# Antibody recognition of a bacterial thioredoxin-like protein

The starting design is an antibody Fv modeled against a bacterial thioredoxin-like fold domain-containing protein. All structures and binding effects described here are computed, and none has been tested experimentally.

Target: MNKQISSIQVLGSGCPTCKKLFELTKQAVTELGLKIEVEYITDIQKIIELGVMSSPVLTINGKVALVGQLPSSEKIKELLITNNGKPEIKETGSCCSCGGKC

Starting design: VH: EVQLQESGAELMKPGASVKISCKATGYTYTYRHMEWIKQRPGHSLEWIGEININTGLAYYNEKVKGKVTFTADASSNTAYMQLSSLTSEDSAVYYCARVYKGREYWGQGTTLTVSS VL: DIELTQSPATLSVTPGDSVSLSCRASQSISDFLHWYQQKSHESPRLLIKYASTRESGIPSRFSGSGSGTDFTLSINSVETEDFGVYFCQQADQQPRTFGGGTKLDIK

The prefixes H: and L: mark the antibody's heavy and light chains, each numbered sequentially; unprefixed residues belong to the target.

The light chain covers the Ile44–Ile48 helix and the following loop. L:Phe32 and L:Tyr50 meet the isoleucines and join L:His34, L:Leu46, H:Val99 and H:Glu104 around Met53, while CDR-L3 hydrogen-bonds to Ser13, Ser54, Ser55 and Gly68. On the heavy side, H:Tyr31 lies along the Val64–Val67 strand, and H:Glu50 and H:Leu57 meet Gln69. Each design is compared with the parent sequence, the best found up to that point.

1. H:Y31M/L:Q94H is expected to be a much weaker binder. In the parent, H:Tyr31 of CDR-H1 covers the strand and hydrogen-bonds to the Val67 backbone, while L:Gln94 of CDR-L3 bonds to the Gly68 backbone. Flexible methionine may replace the flat ring poorly, but the variant has no reliable pose, and neither change can be singled out.

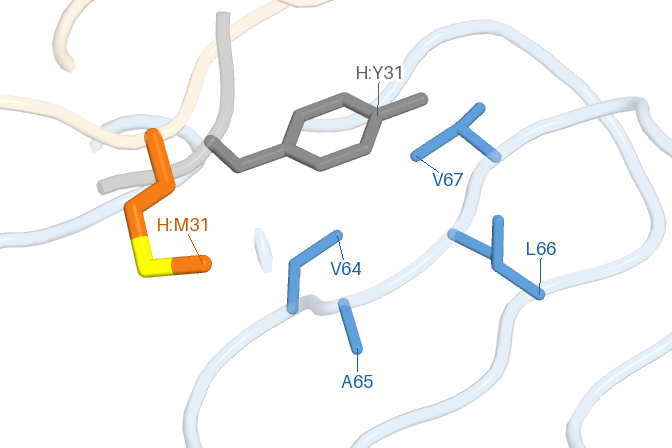
H:Y31M beside Val64–Val67, with the old side chain gray, the new one orange and target residues blue, as in all close-ups. In every panel, a dashed line is a polar contact in that particular model; the text goes by what most predictions agree on, which may be fewer bonds.

2. With H:K101R/H:R103E, predicted affinity falls sharply, and the model finds no convincing placement. These CDR-H3 residues scarcely engage the target in the parent, so lost contacts do not explain the result. They flank H:Gly102, whose backbone bonds to that of Gly51, and the charge reversal may disturb this loop.

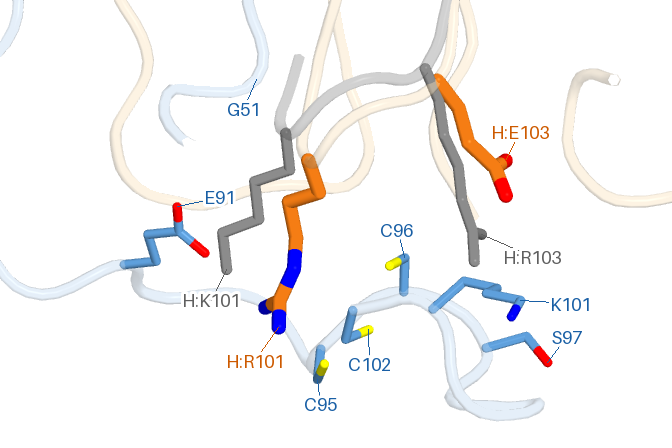
H:K101R/H:R103E overlaid on the parent's pose, near Gly51, Glu91 and Cys95–Ser97.

3. H:Y27R/L:F32L/L:Q94T/L:R96N scores far below the parent sequence. H:Tyr27 has no stable contact to lose, but the other changes replace the CDR-L1 ring over Ile44, Ile47 and Met53 and shorten the CDR-L3 side chains reaching Gly68 and Ser54. No dependable pose remains to show which matters.

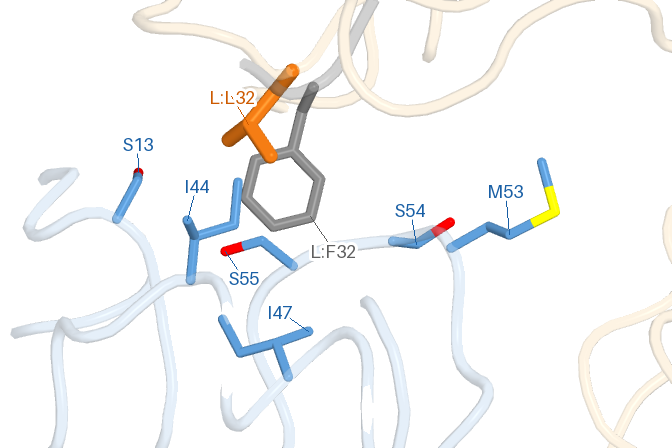
L:F32L overlaid on the parent's pose, near Ile44, Ile47 and Met53–Ser55.

4. Predicted affinity rises with L:D31L/L:D92E, which becomes the parent sequence. In CDR-L3, the longer glutamate keeps the hydrogen bond to Ser13 and takes over packing against Cys15 from L:Gln93. In CDR-L1, leucine touches Ile44 less than aspartate does, although removing a charge beside this hydrophobic residue could help.

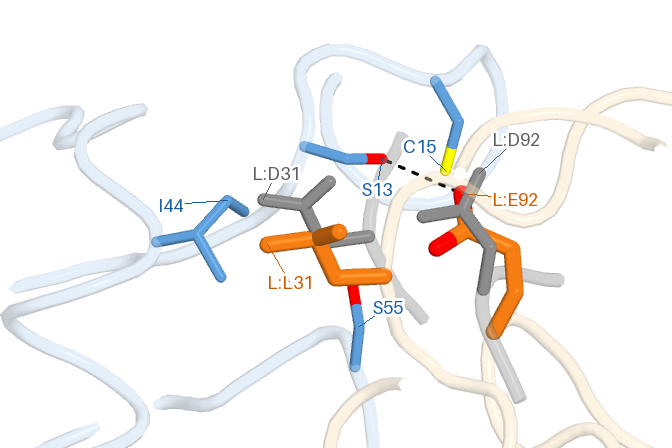
L:D92E/L:D31L with Ser13, Cys15, Ile44 and Ser55.

5. H:N54I/L:Y50Q/L:A91V is expected to bind far more weakly and yields no trustworthy pose. H:Asn54 only grazes Ile89 in the parent. L:Tyr50 of CDR-L2, however, covers Ile48 and Met53 and bonds to the Val52 backbone, while L:Ala91 pairs its backbone with that of Ser55. Losing the ring or crowding that close approach could each be costly.

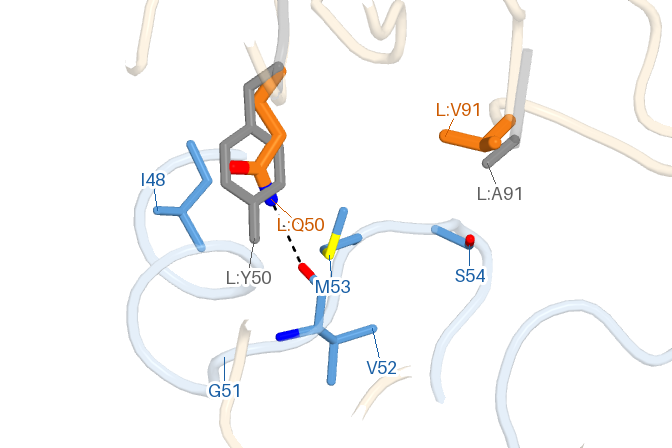
L:Y50Q/L:A91V near Ile48 and Gly51–Ser54.

6. H:E50D/H:N54D scores above the parent sequence and replaces it. Both changes lie in CDR-H2. The shorter H:Asp50 retains the hydrogen bond to Gln69, and H:Asp54 trades a glancing contact with Ile89 for packing against Lys86, where opposite charges plausibly help. Packing also improves at Pro71 and Ser13, although L:Gln94 loses its bond to Gly68.

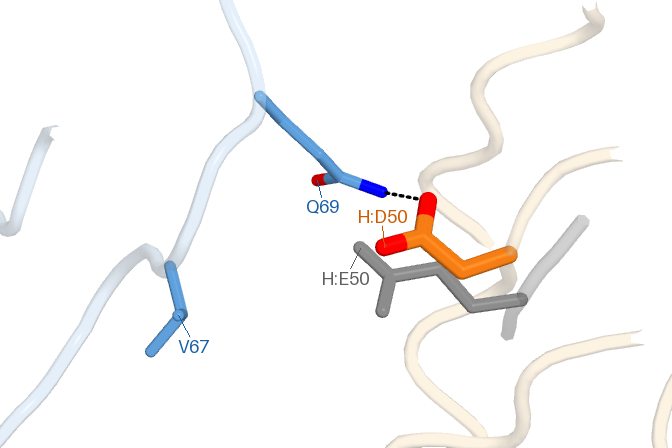
H:E50D beside Val67 and Gln69.

7. For H:H33F/H:D50E/H:N52D/L:E92D, predicted affinity drops steeply. The two reversions keep their bonds to Gln69 and Ser13, but L:Asp92 gives up the Cys15 packing and the backbone bond to Ser55. H:Asp52 still only brushes Ala65. H:Phe33 edges toward the strand while H:Tyr31 loses its hold on Ala65, Leu66 and Val67, suggesting that the new ring displaces its neighbor.

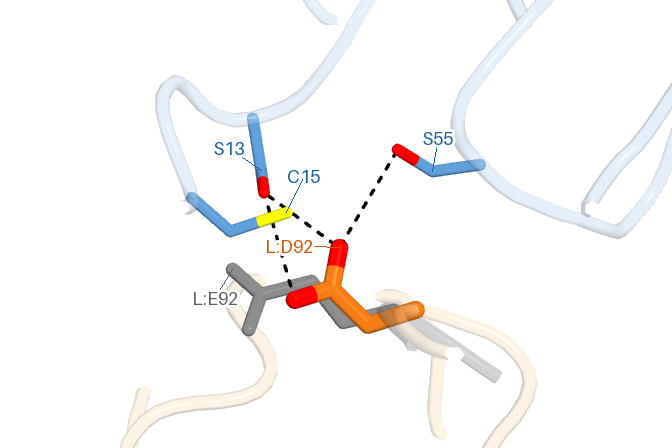
L:E92D with Ser13, Cys15 and Ser55.

8. H:Y27F/H:T30S/H:E104N/L:F32L scores about level with the parent sequence, which is retained. The CDR-H1 changes shed contacts with Glu88–Glu91, H:Asn104 recedes from Met53, and L:Leu32 packs only against Ser54. New contacts from L:Lys49 to Met53 and L:Gln94 to Gly68 may compensate. Leucine at L:32 is thus tolerable here and may not account for the collapse of design 3.

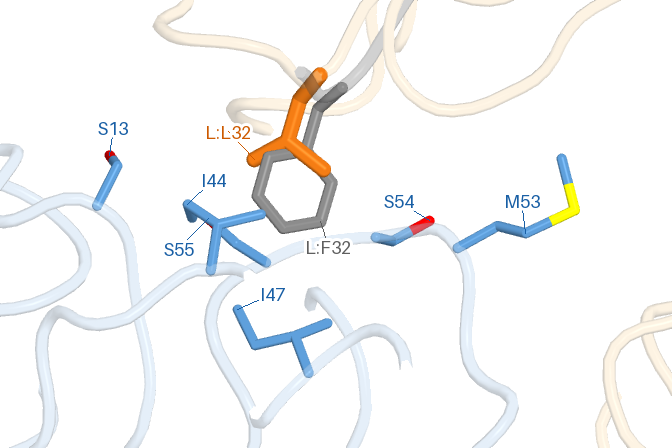
L:F32L near Ile44, Ile47 and Met53–Ser55.

9. H:D50L/H:E104D is expected to be a weaker binder. H:Asp104 of CDR-H3 still lies against Met53. H:Leu50 packs on Gln69 but cannot hydrogen-bond to its amide, and L:Gln94 also loses contact with that residue. Leaving the amide without its polar partner is the likelier cost.

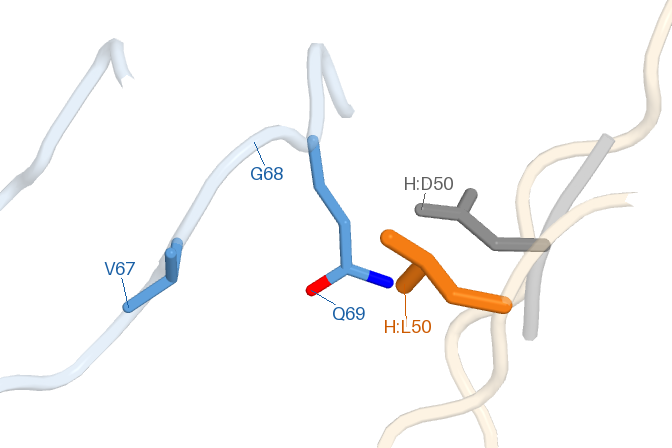
H:D50L beside Val67–Gln69.

10. H:Y29W/H:Y31F/H:H33L/H:E104Q raises predicted affinity and is carried forward. H:Phe31 preserves the packing along Val64–Val67 without tyrosine's hydrogen bond, suggesting that the ring matters more than the hydroxyl. H:Leu33 comes just within reach of Val67 and Gln69, H:Trp29 grazes Ile89 as before, and H:Gln104 loosens against Met53. No new contact clearly explains the gain, though a less polar surface may suit the hydrophobic strand.

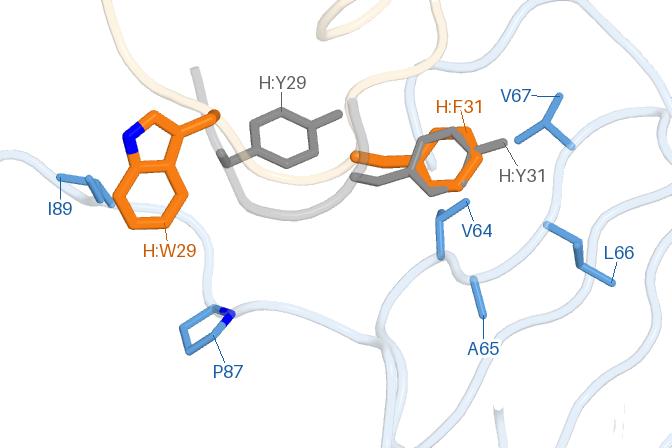
H:Y31F/H:Y29W with Val64–Val67, Pro87 and Ile89.

11. H:F31I/H:L57G scores far below the parent sequence. Branched isoleucine makes no lasting contact with the strand that phenylalanine covers. Glycine in CDR-H2 gives up leucine's packing on Gln69, Pro71 and Lys75, along with a backbone bond to Gln69. Both heavy-chain footholds thus disappear together, and small gains at Ile44 and Met53 apparently cannot offset them.

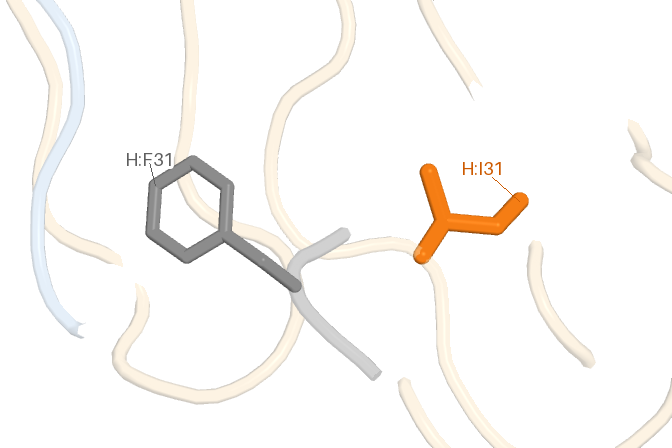
H:F31I with the parent overlaid on the new pose, and no target residue near enough to draw.

12. H:Y59T/H:K101Y/L:R96Q is expected to be a stronger binder and becomes the parent sequence. H:Thr59 and H:Tyr101 remain marginal to Gln69 and Gly51, respectively, while L:Gln96 keeps arginine's hydrogen bond to Ser54 without its charge. H:Asp50 now also packs on Gln69, and H:Gln104 on Met53. The benefit may be indirect, with neighboring residues settling closer to the target.

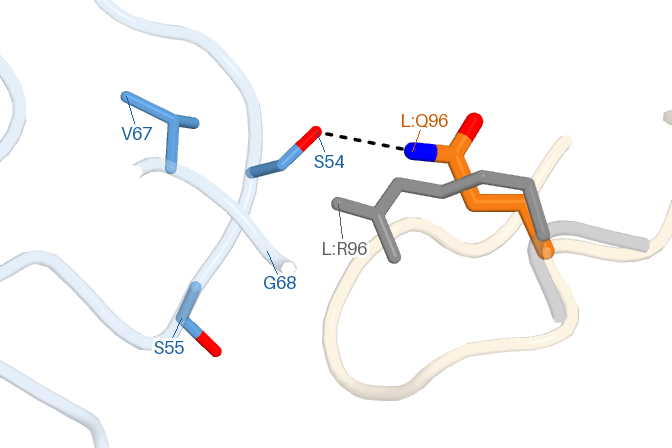
L:R96Q with Ser54, Ser55, Val67 and Gly68.

13. Predicted affinity falls a long way with H:T28A/H:L33E/H:G102R/L:H34Q. Position H:28 stays clear of the target, but H:Glu33 puts a charge against hydrophobic Val67. H:Arg102 reaches the Glu49 backbone while forfeiting glycine's backbone bond to Gly51, and L:Gln34 still touches Met53 but loses histidine's bond to its backbone. Contacts with Cys15 and Thr17 also go, so several losses probably combine.

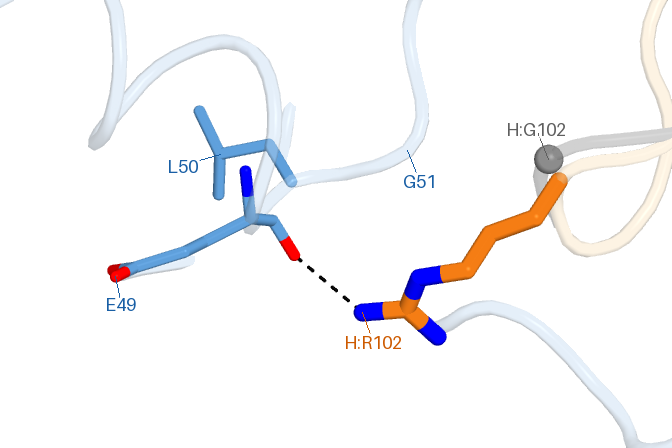
H:G102R near Glu49–Gly51, with the parent overlaid on the new pose.

14. H:L57F/H:T59S/L:F32N/L:Y50F scores below the parent sequence. The heavy-chain changes leave their contacts intact. L:Asn32 bonds to Ser55 but abandons Ile44 and Ile47; L:Phe50 spreads across the helix but lacks the hydroxyl for bonding to Val52. CDR-L3 also loses packing on Ser13, Cys15 and Thr17. Since design 8 tolerates leucine at L:32, polarity there or the missing hydroxyl may matter more than the lost ring.

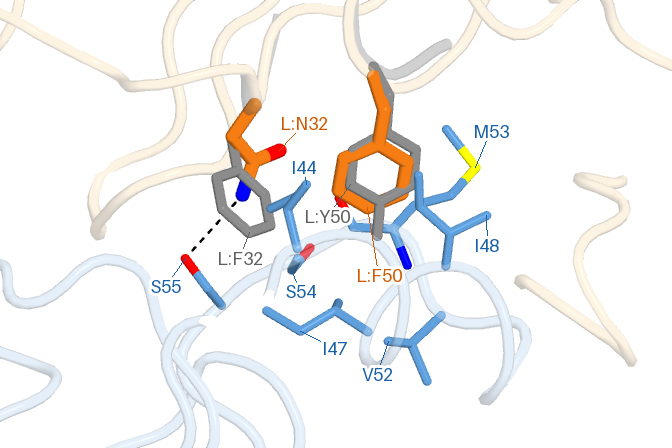
L:Y50F/L:F32N with Ile44, Ile47, Ile48 and Val52–Ser55.

15. With H:D50S/H:Q104R/L:A91T, the modeled binding weakens. Short H:Ser50 loses the bond to Gln69, although H:Thr59 supplies another, and H:Arg104 withdraws from Met53. L:Thr91 keeps alanine's contacts and adds a bond to the Met53 backbone. Its neighbors L:Glu92 and L:Gln93, however, lose bonds to Ser55 and Thr17, perhaps because the extra bulk shifts CDR-L3.

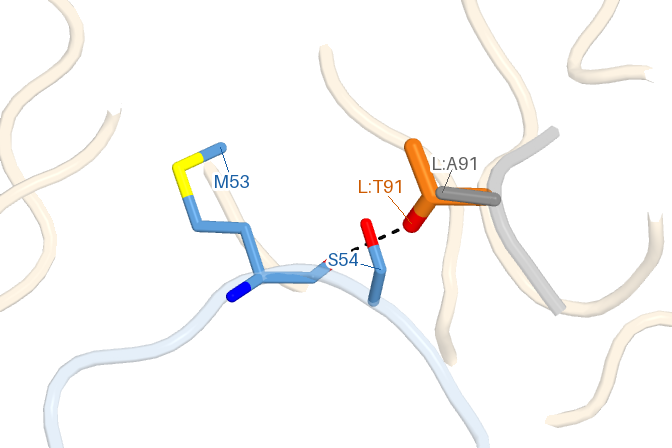
L:A91T beside Met53 and Ser54.

16. H:D50R/L:Q93Y lowers predicted affinity. Long H:Arg50 reaches Ser54 and the Gly68 backbone but no longer hydrogen-bonds to Gln69, which H:Thr59 picks up. L:Tyr93 keeps Cys15 while losing glutamine's packing and bond at Thr17, and L:Glu92 loses packing on Ser13 and Cys15. Arginine's added bonds seem insufficient to repay these losses.

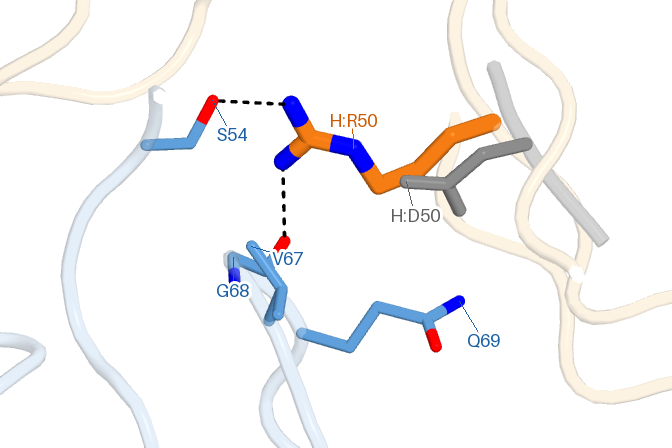
H:D50R with Ser54 and Val67–Gln69.

The best overall is design 12, which accumulates the changes of designs 4, 6, 10 and 12. It is predicted to bind far more strongly than the starting design, with a confidently modeled interface.

Final design: VH: EVQLQESGAELMKPGASVKISCKATGYTWTFRLMEWIKQRPGHSLEWIGDINIDTGLATYNEKVKGKVTFTADASSNTAYMQLSSLTSEDSAVYYCARVYYGRQYWGQGTTLTVSS VL: DIELTQSPATLSVTPGDSVSLSCRASQSISLFLHWYQQKSHESPRLLIKYASTRESGIPSRFSGSGSGTDFTLSINSVETEDFGVYFCQQAEQQPQTFGGGTKLDIK

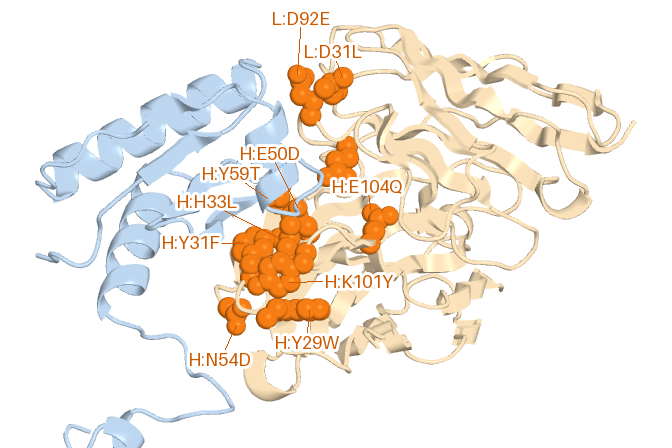
The final complex, with the target pale blue, the antibody pale orange and side chains that differ from the start as orange spheres.

The predictions favor hydrophobic cover on two patches of this target, though every design combines changes and single-position preferences remain inferences. The Val64–Val67 strand suits an aromatic ring at H:31, with a modest nonpolar residue at H:33 and leucine at H:57 over nearby Gln69, Pro71 and Lys75. The Ile44–Ile48 helix and Met53 suit tyrosine at L:50 and a hydrophobic side chain at L:32.

Around these patches, the models prefer polar groups of the appropriate reach: aspartate at H:50 for Gln69, histidine at L:34 for the Met53 backbone, glutamate at L:92 for Ser13, and glutamines at L:93, L:94 and L:96 for Thr17, Gly68 and Ser54. Glycine at H:102 and alanine at L:91 suit the close backbone pairings with Gly51 and Ser55.

The changes to avoid are those accompanying predicted losses: removing the ring at H:31, placing a second ring or a charge at H:33, enlarging H:102 or L:91, and giving up the bond from H:50 to Gln69. In these models, a new hydrogen bond is no assurance of a gain when established contacts are lost with it.